Mutating an antibody Fv against a Streptomyces YrhB domain-containing protein

The surface this antibody covers on the Streptomyces YrhB domain-containing protein is mostly loop and helix, with a little strand at one side. It mixes exposed hydrophobic side chains with arginines and acidic residues.

The target sequence is: MIPESRARKIAEEFLAASRKAGEPELAIDWERGRVKSGVLVAPYNSVRFLQTRAPRDQLLDCWPILVDMSTGRARFGLLEERDFWR

The starting Fv is: VH: QVQLVQSGAEVKKPGASVKVSCRASGYTSNLFIISWVRQAPGQGLEWMGWITFFWGMGDYSQKLQGRVTMTTDTSTNTVYMELRTLQSDDTAVYYCARHTVRTRSSPDDDSSFVWGQGTTVTVSS VL: DVVMTQSPLSLPVTLGQPASISCRSSQSLVDSDGDSWLNWFQQGPGQSPRRLIYKASNRASGVPDRFSGSGSGTDFTLKISRVEAEDVGVYYCMQDLHKNYTFGGGTKVEIK

This is the structural model for those sequences.
């Protein structure tokens, strides 16, 4: 099992690598980050939404980053997995 | 073609509560925002609040904070607006409105905005 | 609250002629990205409102190109290049940057 601090760094690097040109600035919402069943669940959205918390600023397709703490692998969660990561 | 269908007209006494439903029909995803706006007879429009359907995050007008609650039911594609402690000046037509999906690739896509038919709420003593 | 002031309050128009509606906000509607958070809505007689313009100048889906919005900061204008009979109704501006979000008092457009 990797430590949470290393898993958080993996999640940050994964988000940064996933960002395409023209997308808004993104950040992980660490206030809502948690470890569940050996997986780091790292929700993210636009920097603007994280600052305003206004529904109109929310990007509606930002599924959380999941880091498997046994392997260090990161991926986005799937909508059908929402009972786990929501 | 998304349509928003609201619950029927209501007559209430002062001090009561009303709960208005707004159901999305047609092709629909869970990725939308519902606004609530009301219009008193012969008056302009008043924003009441917004809620994200899937995420359940709401933002209410300061005037109505503490009296209004918005909830969602994902199994029926329905949003509810409850207004408590009704007074005569709450008499209005209440509208729900659905925003377009905003996504990482389309963060400014707010081009679609669909309104429900309105729900008349009359508060009389 | 941000006060939204529309002028004129009543606008009689001739079919086929241009029309112009003004909206002024008591505070700047420009966000940190430079976008102006000003909407225009139209409400026909006995009908639900519909959005015409968002972010000051973007036409909403399905809105005819005779409608255009302009302005930034605190002064905004809605223009109809050639008024048609279906354009009657009350027009509202609305700001959605500063909570509480607020509407203008409305401009009634009617065919003379």

Numbering runs sequentially along each chain, not by an antibody scheme. Binder residues are marked heavy-chain or light-chain, and unmarked residues belong to the target. All structures and binding effects here are computed, and none is measured. Each round mutates the reference, meaning the best design so far, which at first is the starting Fv.

In round 1, for the heavy-chain I33L/R102W/R104Q variant, predicted affinity falls. Heavy-chain R104 forms a salt bridge with E23, hydrogen bonds to S18 and Y44, and lies against L26. Glutamine keeps the Y44 bond but gives up the rest, while tryptophan at heavy-chain 102 loses a hydrogen bond to the R56 backbone. Either loss could contribute.

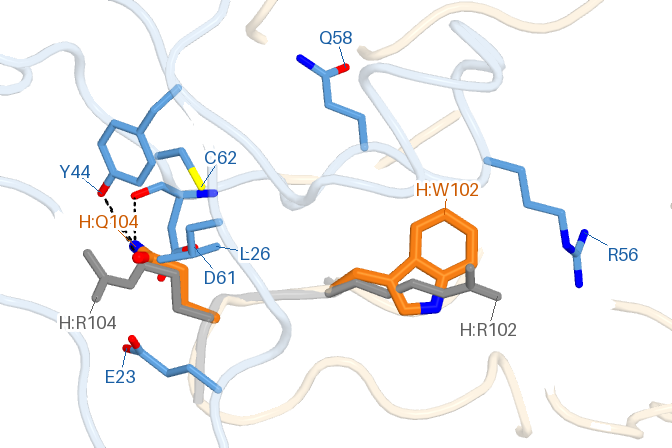
Heavy-chain R104Q and R102W near E23, Y44 and R56, with old side chains gray, new ones orange and target residues blue. The close-ups each come from a single predicted structure, whose polar contacts are dashed; a bond that most other predictions lack is treated as absent in the text.

In round 2, heavy-chain R102Q/T103R is predicted to weaken binding. The glutamine still bonds to the R56 backbone but no longer rests against that residue, and the new arginine touches D61 much as threonine does. Contacts with W63 and P24 also lapse, so thinner packing may outweigh the new bonds from heavy-chain S105 to D61.

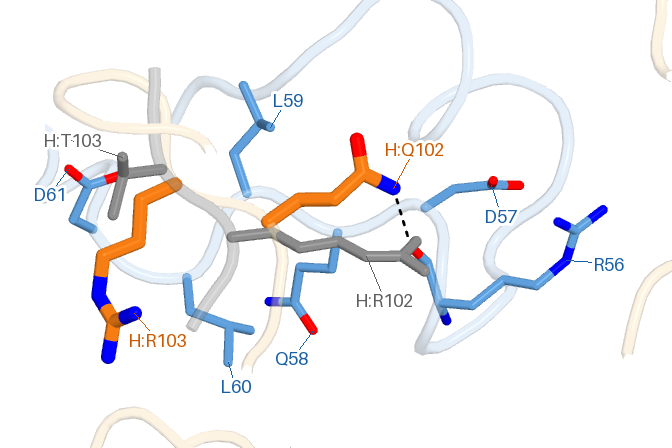
Heavy-chain R102Q/T103R beside target R56, L60 and D61.

If you make heavy-chain F54W/D59I, as round 3 does, predicted binding drops sharply. In the reference, heavy-chain F54 sits among W63, L79, R82, W85 and R86, and heavy-chain D59 touches P55. The mutant cannot be placed reliably on the target, so crowding by the tryptophan is only a guess.

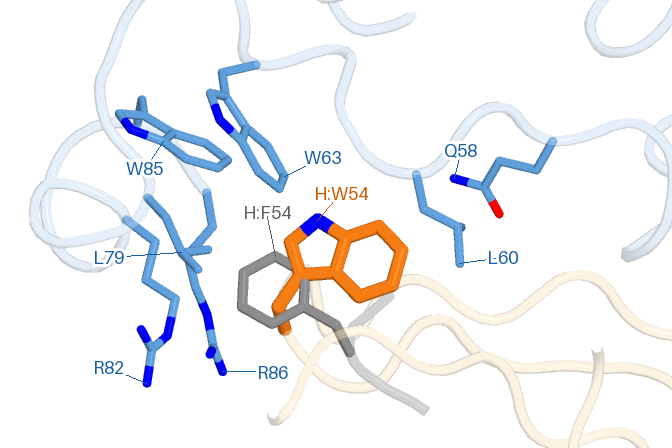
Heavy-chain F54W with target W63, L79, R82 and W85.

Modelled binding deteriorates in round 4, after heavy-chain T52L and light-chain L97W. The tryptophan gains contacts with target T52 and R56, but the leucine loses threonine's contact with P55, and its CDR-H2 neighbours let go of Q58, F49 and P55. The larger side chain may unsettle that loop.

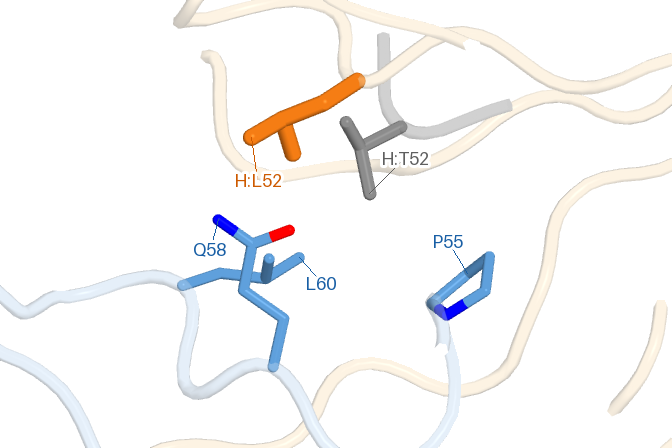
Heavy-chain T52L near target P55, Q58 and L60.

For the heavy-chain L31Y/R102Y/P107Y variant of round 5, predicted affinity falls steeply. Bulky rings replace side chains that meet L60 and W63, R56, and P24, respectively. No trustworthy complex emerges, so the damage cannot be traced to any one mutation.

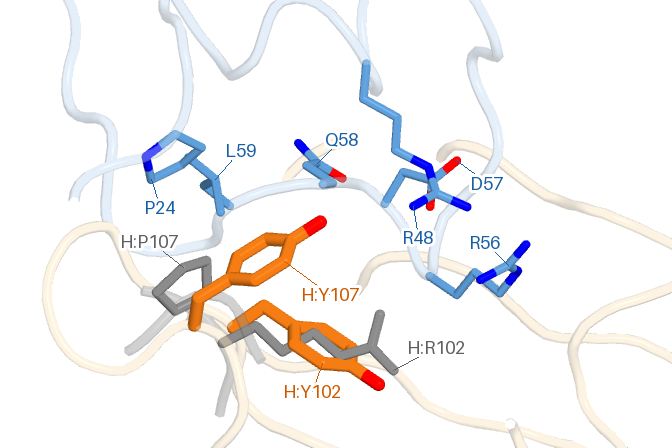
Heavy-chain R102Y and P107Y with target P24, R48 and R56.

In round 6, heavy-chain G58A/R102E is computed to weaken binding. Alanine, like glycine, only grazes P55. The glutamate keeps the main-chain bond to L60 but loses both the packing on R56 and the bond to its backbone. An acid might seem a natural partner for R56, but it cannot donate a hydrogen bond to a backbone carbonyl.

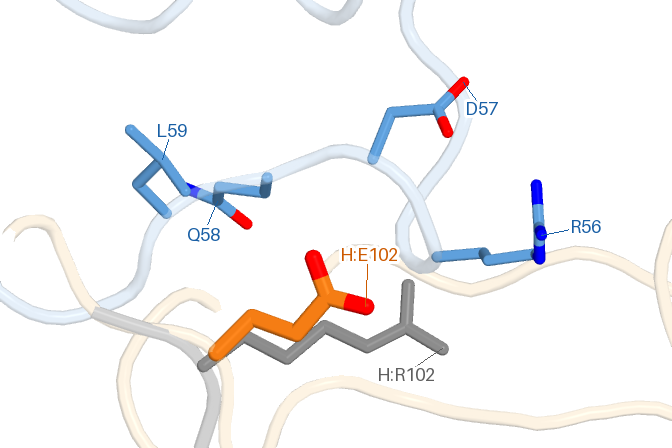
Heavy-chain R102E beside target R56 through L59.

With heavy-chain G58S/D59E and light-chain D31N in round 7, predicted binding stays about level, and the reference stands. The glutamate still touches P55. The asparagine gives up a salt bridge to R48, while light-chain D96 trades a hydrogen bond to R56 for a salt bridge, which may compensate.

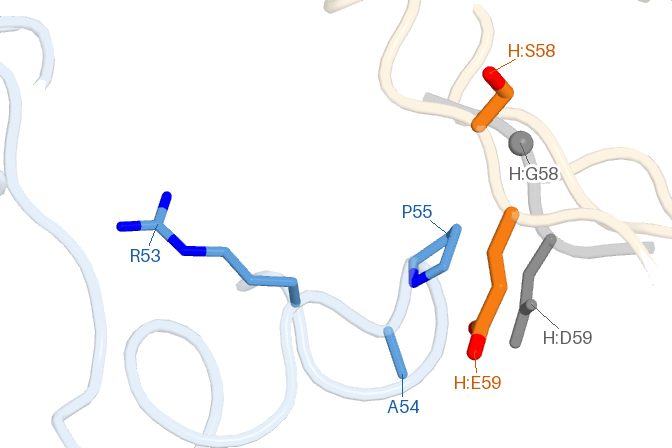
Heavy-chain G58S/D59E near target R53, A54 and P55.

Predicted binding improves in round 8, after heavy-chain W55T/M57W, and this becomes the reference. Heavy-chain 55 surrenders its contacts with Q58, W63 and W85, while the new tryptophan lies against R32 and F49, good partners for an aromatic ring. Heavy-chain I33 also settles onto P55, Q58 and L60. The gain could come from the new ring, this repacking, or both.

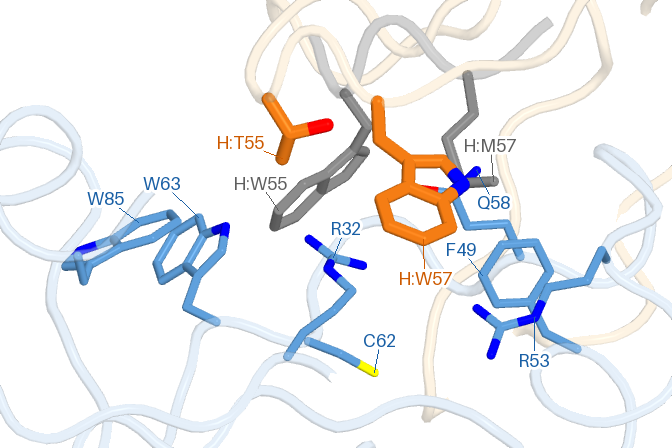
Heavy-chain W55T/M57W among target R32, F49, Q58, W63 and W85.

In round 9, for heavy-chain I33G/T52V, computed affinity falls a long way. Glycine removes the side chain covering P55, Q58 and L60. Valine is about the size of threonine and still packs here, but it lacks the hydroxyl that now bonds to Q58. Both mutations plausibly weaken the same patch.

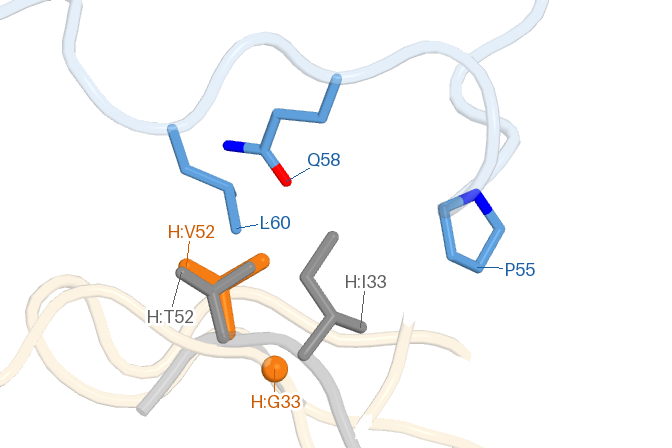
Heavy-chain I33G/T52V against target P55, Q58 and L60.

In round 10, heavy-chain F53P/R102K is predicted to strengthen binding, and both mutations are carried forward. Lysine preserves arginine's contacts with R56 and L60, and the proline only brushes R86, where phenylalanine has no lasting contact. The contacts do not explain the gain, though proline may stiffen CDR-H2 usefully.

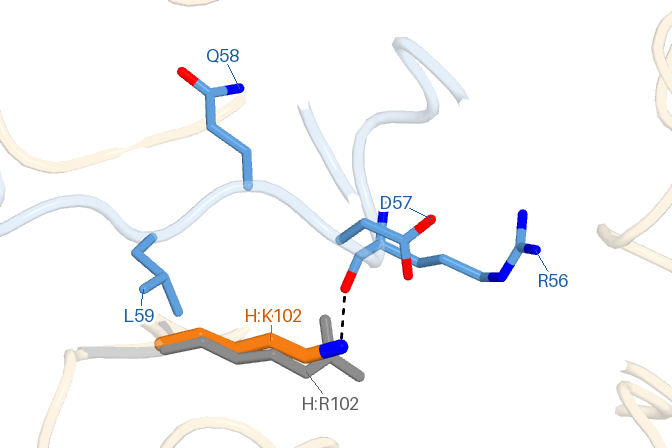
Heavy-chain R102K alongside target R56 through L59.

If you make heavy-chain L31V/F32W and light-chain D96R, in round 11, expected binding goes down. The two heavy-chain positions keep much the same contacts. Light-chain 96 loses its hydrogen bond to R56, as does heavy-chain K102, which suggests that another positive charge here disturbs the fit around that arginine.

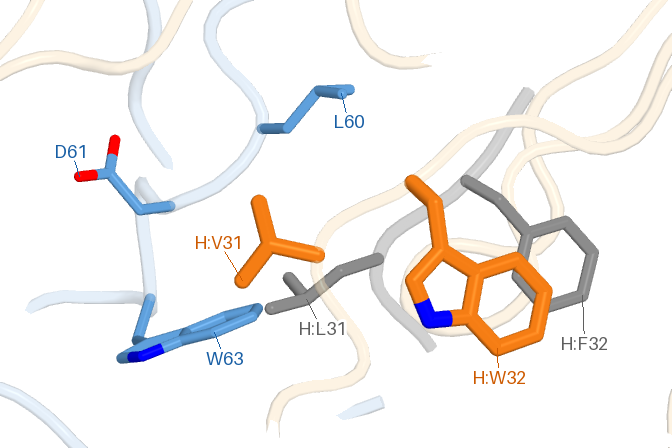
Heavy-chain L31V/F32W near target L60, D61 and W63.

Modelled binding deteriorates badly in round 12, after heavy-chain I33E/P107V. The glutamate still reaches P55 and L60 but loses Q58, and a charge against those nonpolar side chains is probably costly to desolvate. The valine also loses proline's contact with P24.

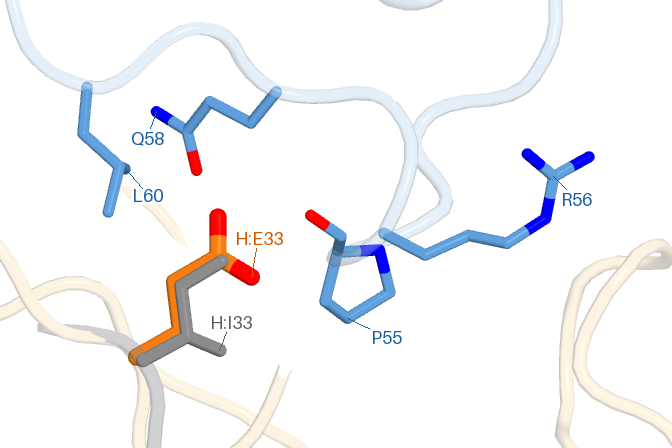
Heavy-chain I33E facing target P55, Q58 and L60.

For round 13's variant, heavy-chain R104N with light-chain Y101V, predicted affinity falls sharply. The short asparagine hydrogen bonds to E23 but forfeits the salt bridge and the reach to S18, L26, Y44 and C62. The valine leaves P55, where the tyrosine ring rests, so two separate parts of the interface lose contact.

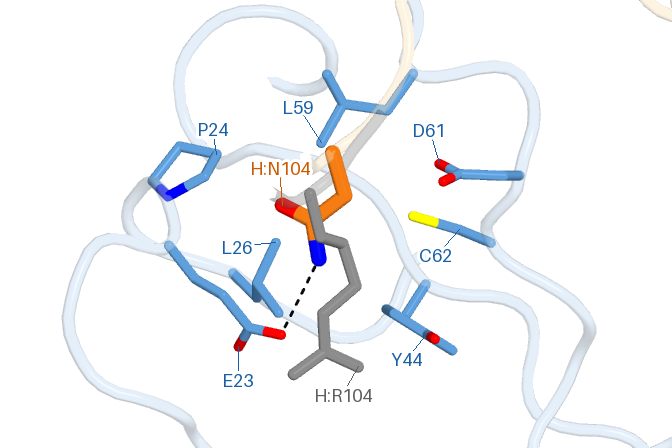
Heavy-chain R104N with target E23, L26, Y44 and D61.

In round 14, heavy-chain T52H/K102Y is predicted to weaken binding greatly. Histidine exchanges the Q58 hydrogen bond for one to the L60 backbone, and tyrosine shifts to L59, abandoning lysine's hold on R56. The new contacts appear to be poor substitutes for the old.

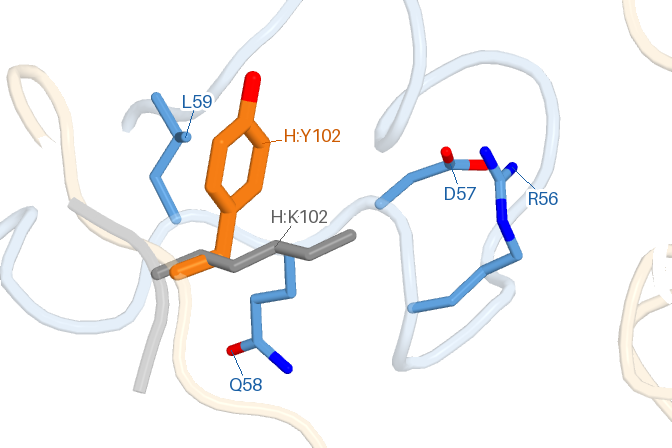
Heavy-chain K102Y near target R56, Q58 and L59.

Make heavy-chain V101E/R104K and light-chain W37L, as in round 15, and predicted binding goes up, giving a new reference. The lysine retains the bonds to Y44 and D61, though not the S18 bonds or the E23 salt bridge. The glutamate still touches L60 and the leucine R56. Heavy-chain D110 gains a salt bridge to R56, perhaps helped by the smaller leucine, although heavy-chain K102 and light-chain K55 also end up near that positive charge. No single mutation can be credited.

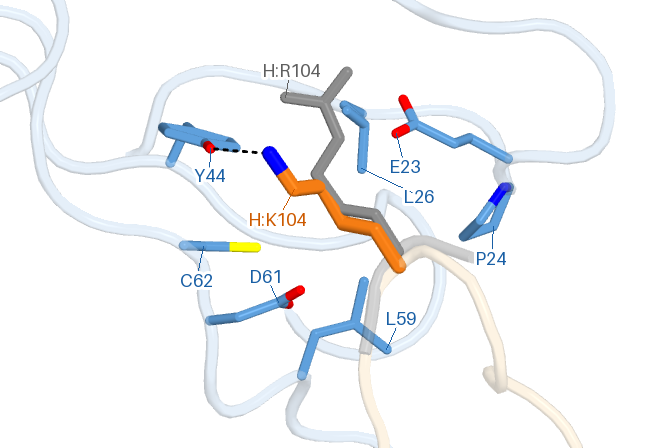
Heavy-chain R104K among target E23, L26, Y44, D61 and C62.

Computed binding deteriorates severely in round 16, after light-chain K99E/Y101P. The lysine's packing against R53 dwindles to a glancing contact, despite glutamate's complementary charge. Proline loses both tyrosine's close fit on P55 and its hydrogen bond to the R56 backbone, and may also distort CDR-L3.

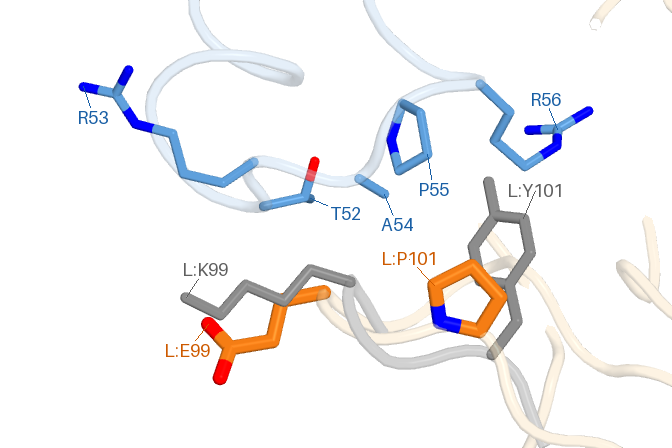
Light-chain K99E/Y101P beside target R53, P55 and R56.

In round 17, for heavy-chain F54I/K104P with light-chain Y101L, predicted affinity falls. Proline has neither lysine's amine nor a backbone NH, and the bonds to Y44 and D61 disappear. The leucine keeps P55 but loses the bond to R56. The isoleucine's new contacts with L79 and R82 apparently do not make up the difference.

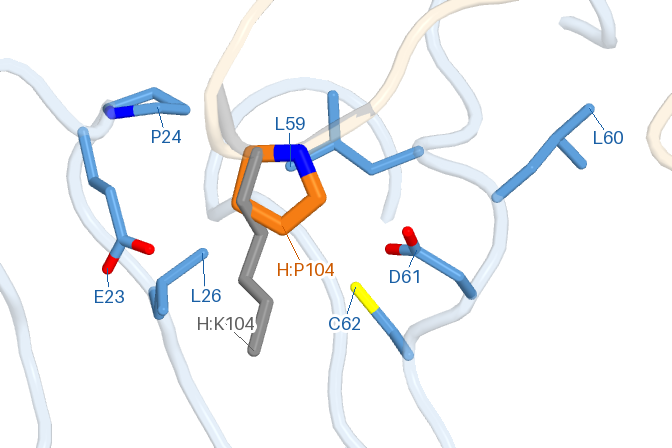
Heavy-chain K104P with target E23, L59, D61 and C62.

In round 18, heavy-chain F54G/T103L is predicted to leave binding about the same, so the reference is kept. The leucine meets D61 as threonine does. In this reference heavy-chain F54 rests only on L60, having left its original cluster, which may be why the ring can go at little apparent cost.

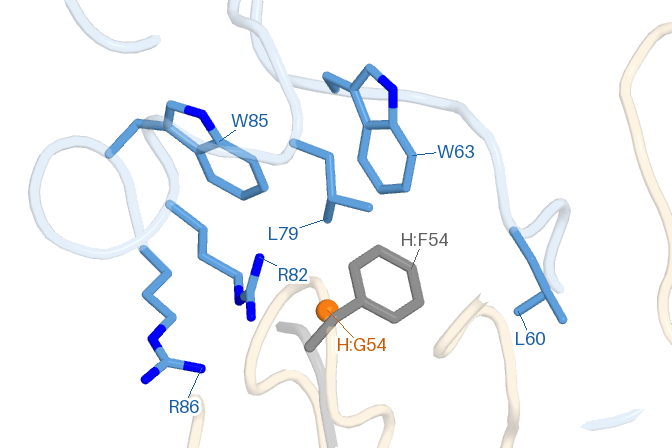
Heavy-chain F54G near target L60, R82, W85 and R86.

The best design overall is that of round 15, which carries heavy-chain F53P/W55T/M57W/V101E/R102K/R104K and light-chain W37L. It is predicted to bind far better than the starting Fv, and its interface is modelled with confidence.

Its sequence is: VH: QVQLVQSGAEVKKPGASVKVSCRASGYTSNLFIISWVRQAPGQGLEWMGWITPFTGWGDYSQKLQGRVTMTTDTSTNTVYMELRTLQSDDTAVYYCARHTEKTKSSPDDDSSFVWGQGTTVTVSS VL: DVVMTQSPLSLPVTLGQPASISCRSSQSLVDSDGDSLLNWFQQGPGQSPRRLIYKASNRASGVPDRFSGSGSGTDFTLKISRVEAEDVGVYYCMQDLHKNYTFGGGTKVEIK

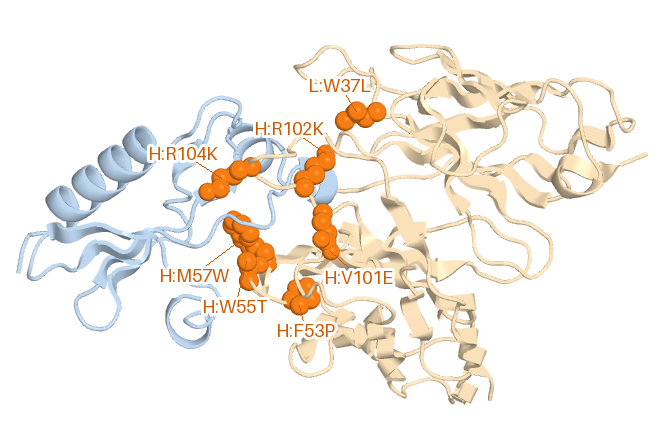
The final complex, with the target pale blue, the binder pale orange and side chains that differ from the start as orange spheres.

The predictions favor a binder built around the target's stretch from P55 to D61, although mutations always come in groups here, so each preference is an inference. They favor isoleucine at heavy-chain 33 over P55, Q58 and L60, a small hydroxyl side chain at heavy-chain 52 for Q58, and tyrosine at light-chain 101 for P55 and the R56 backbone. Heavy-chain 102 and 104 do best with long, flexible, basic side chains, lysine in the best design, donating hydrogen bonds to the R56 backbone and Y44 while their main chain bonds to L60 and D61. Around this core, the best design puts tryptophan at heavy-chain 57 against R32 and F49, paired with a small residue at heavy-chain 55, keeps heavy-chain P107 on P24, and offers acidic partners to the side chains of R56 and R48.

The predictions argue against glycine or a charge at heavy-chain 33, larger or nonpolar residues at heavy-chain 52, aromatic, neutral or acidic replacements at heavy-chain 102, and shorter, uncharged residues at heavy-chain 104. They also disfavor a positive charge at light-chain 96 and removal of the ring at light-chain 101.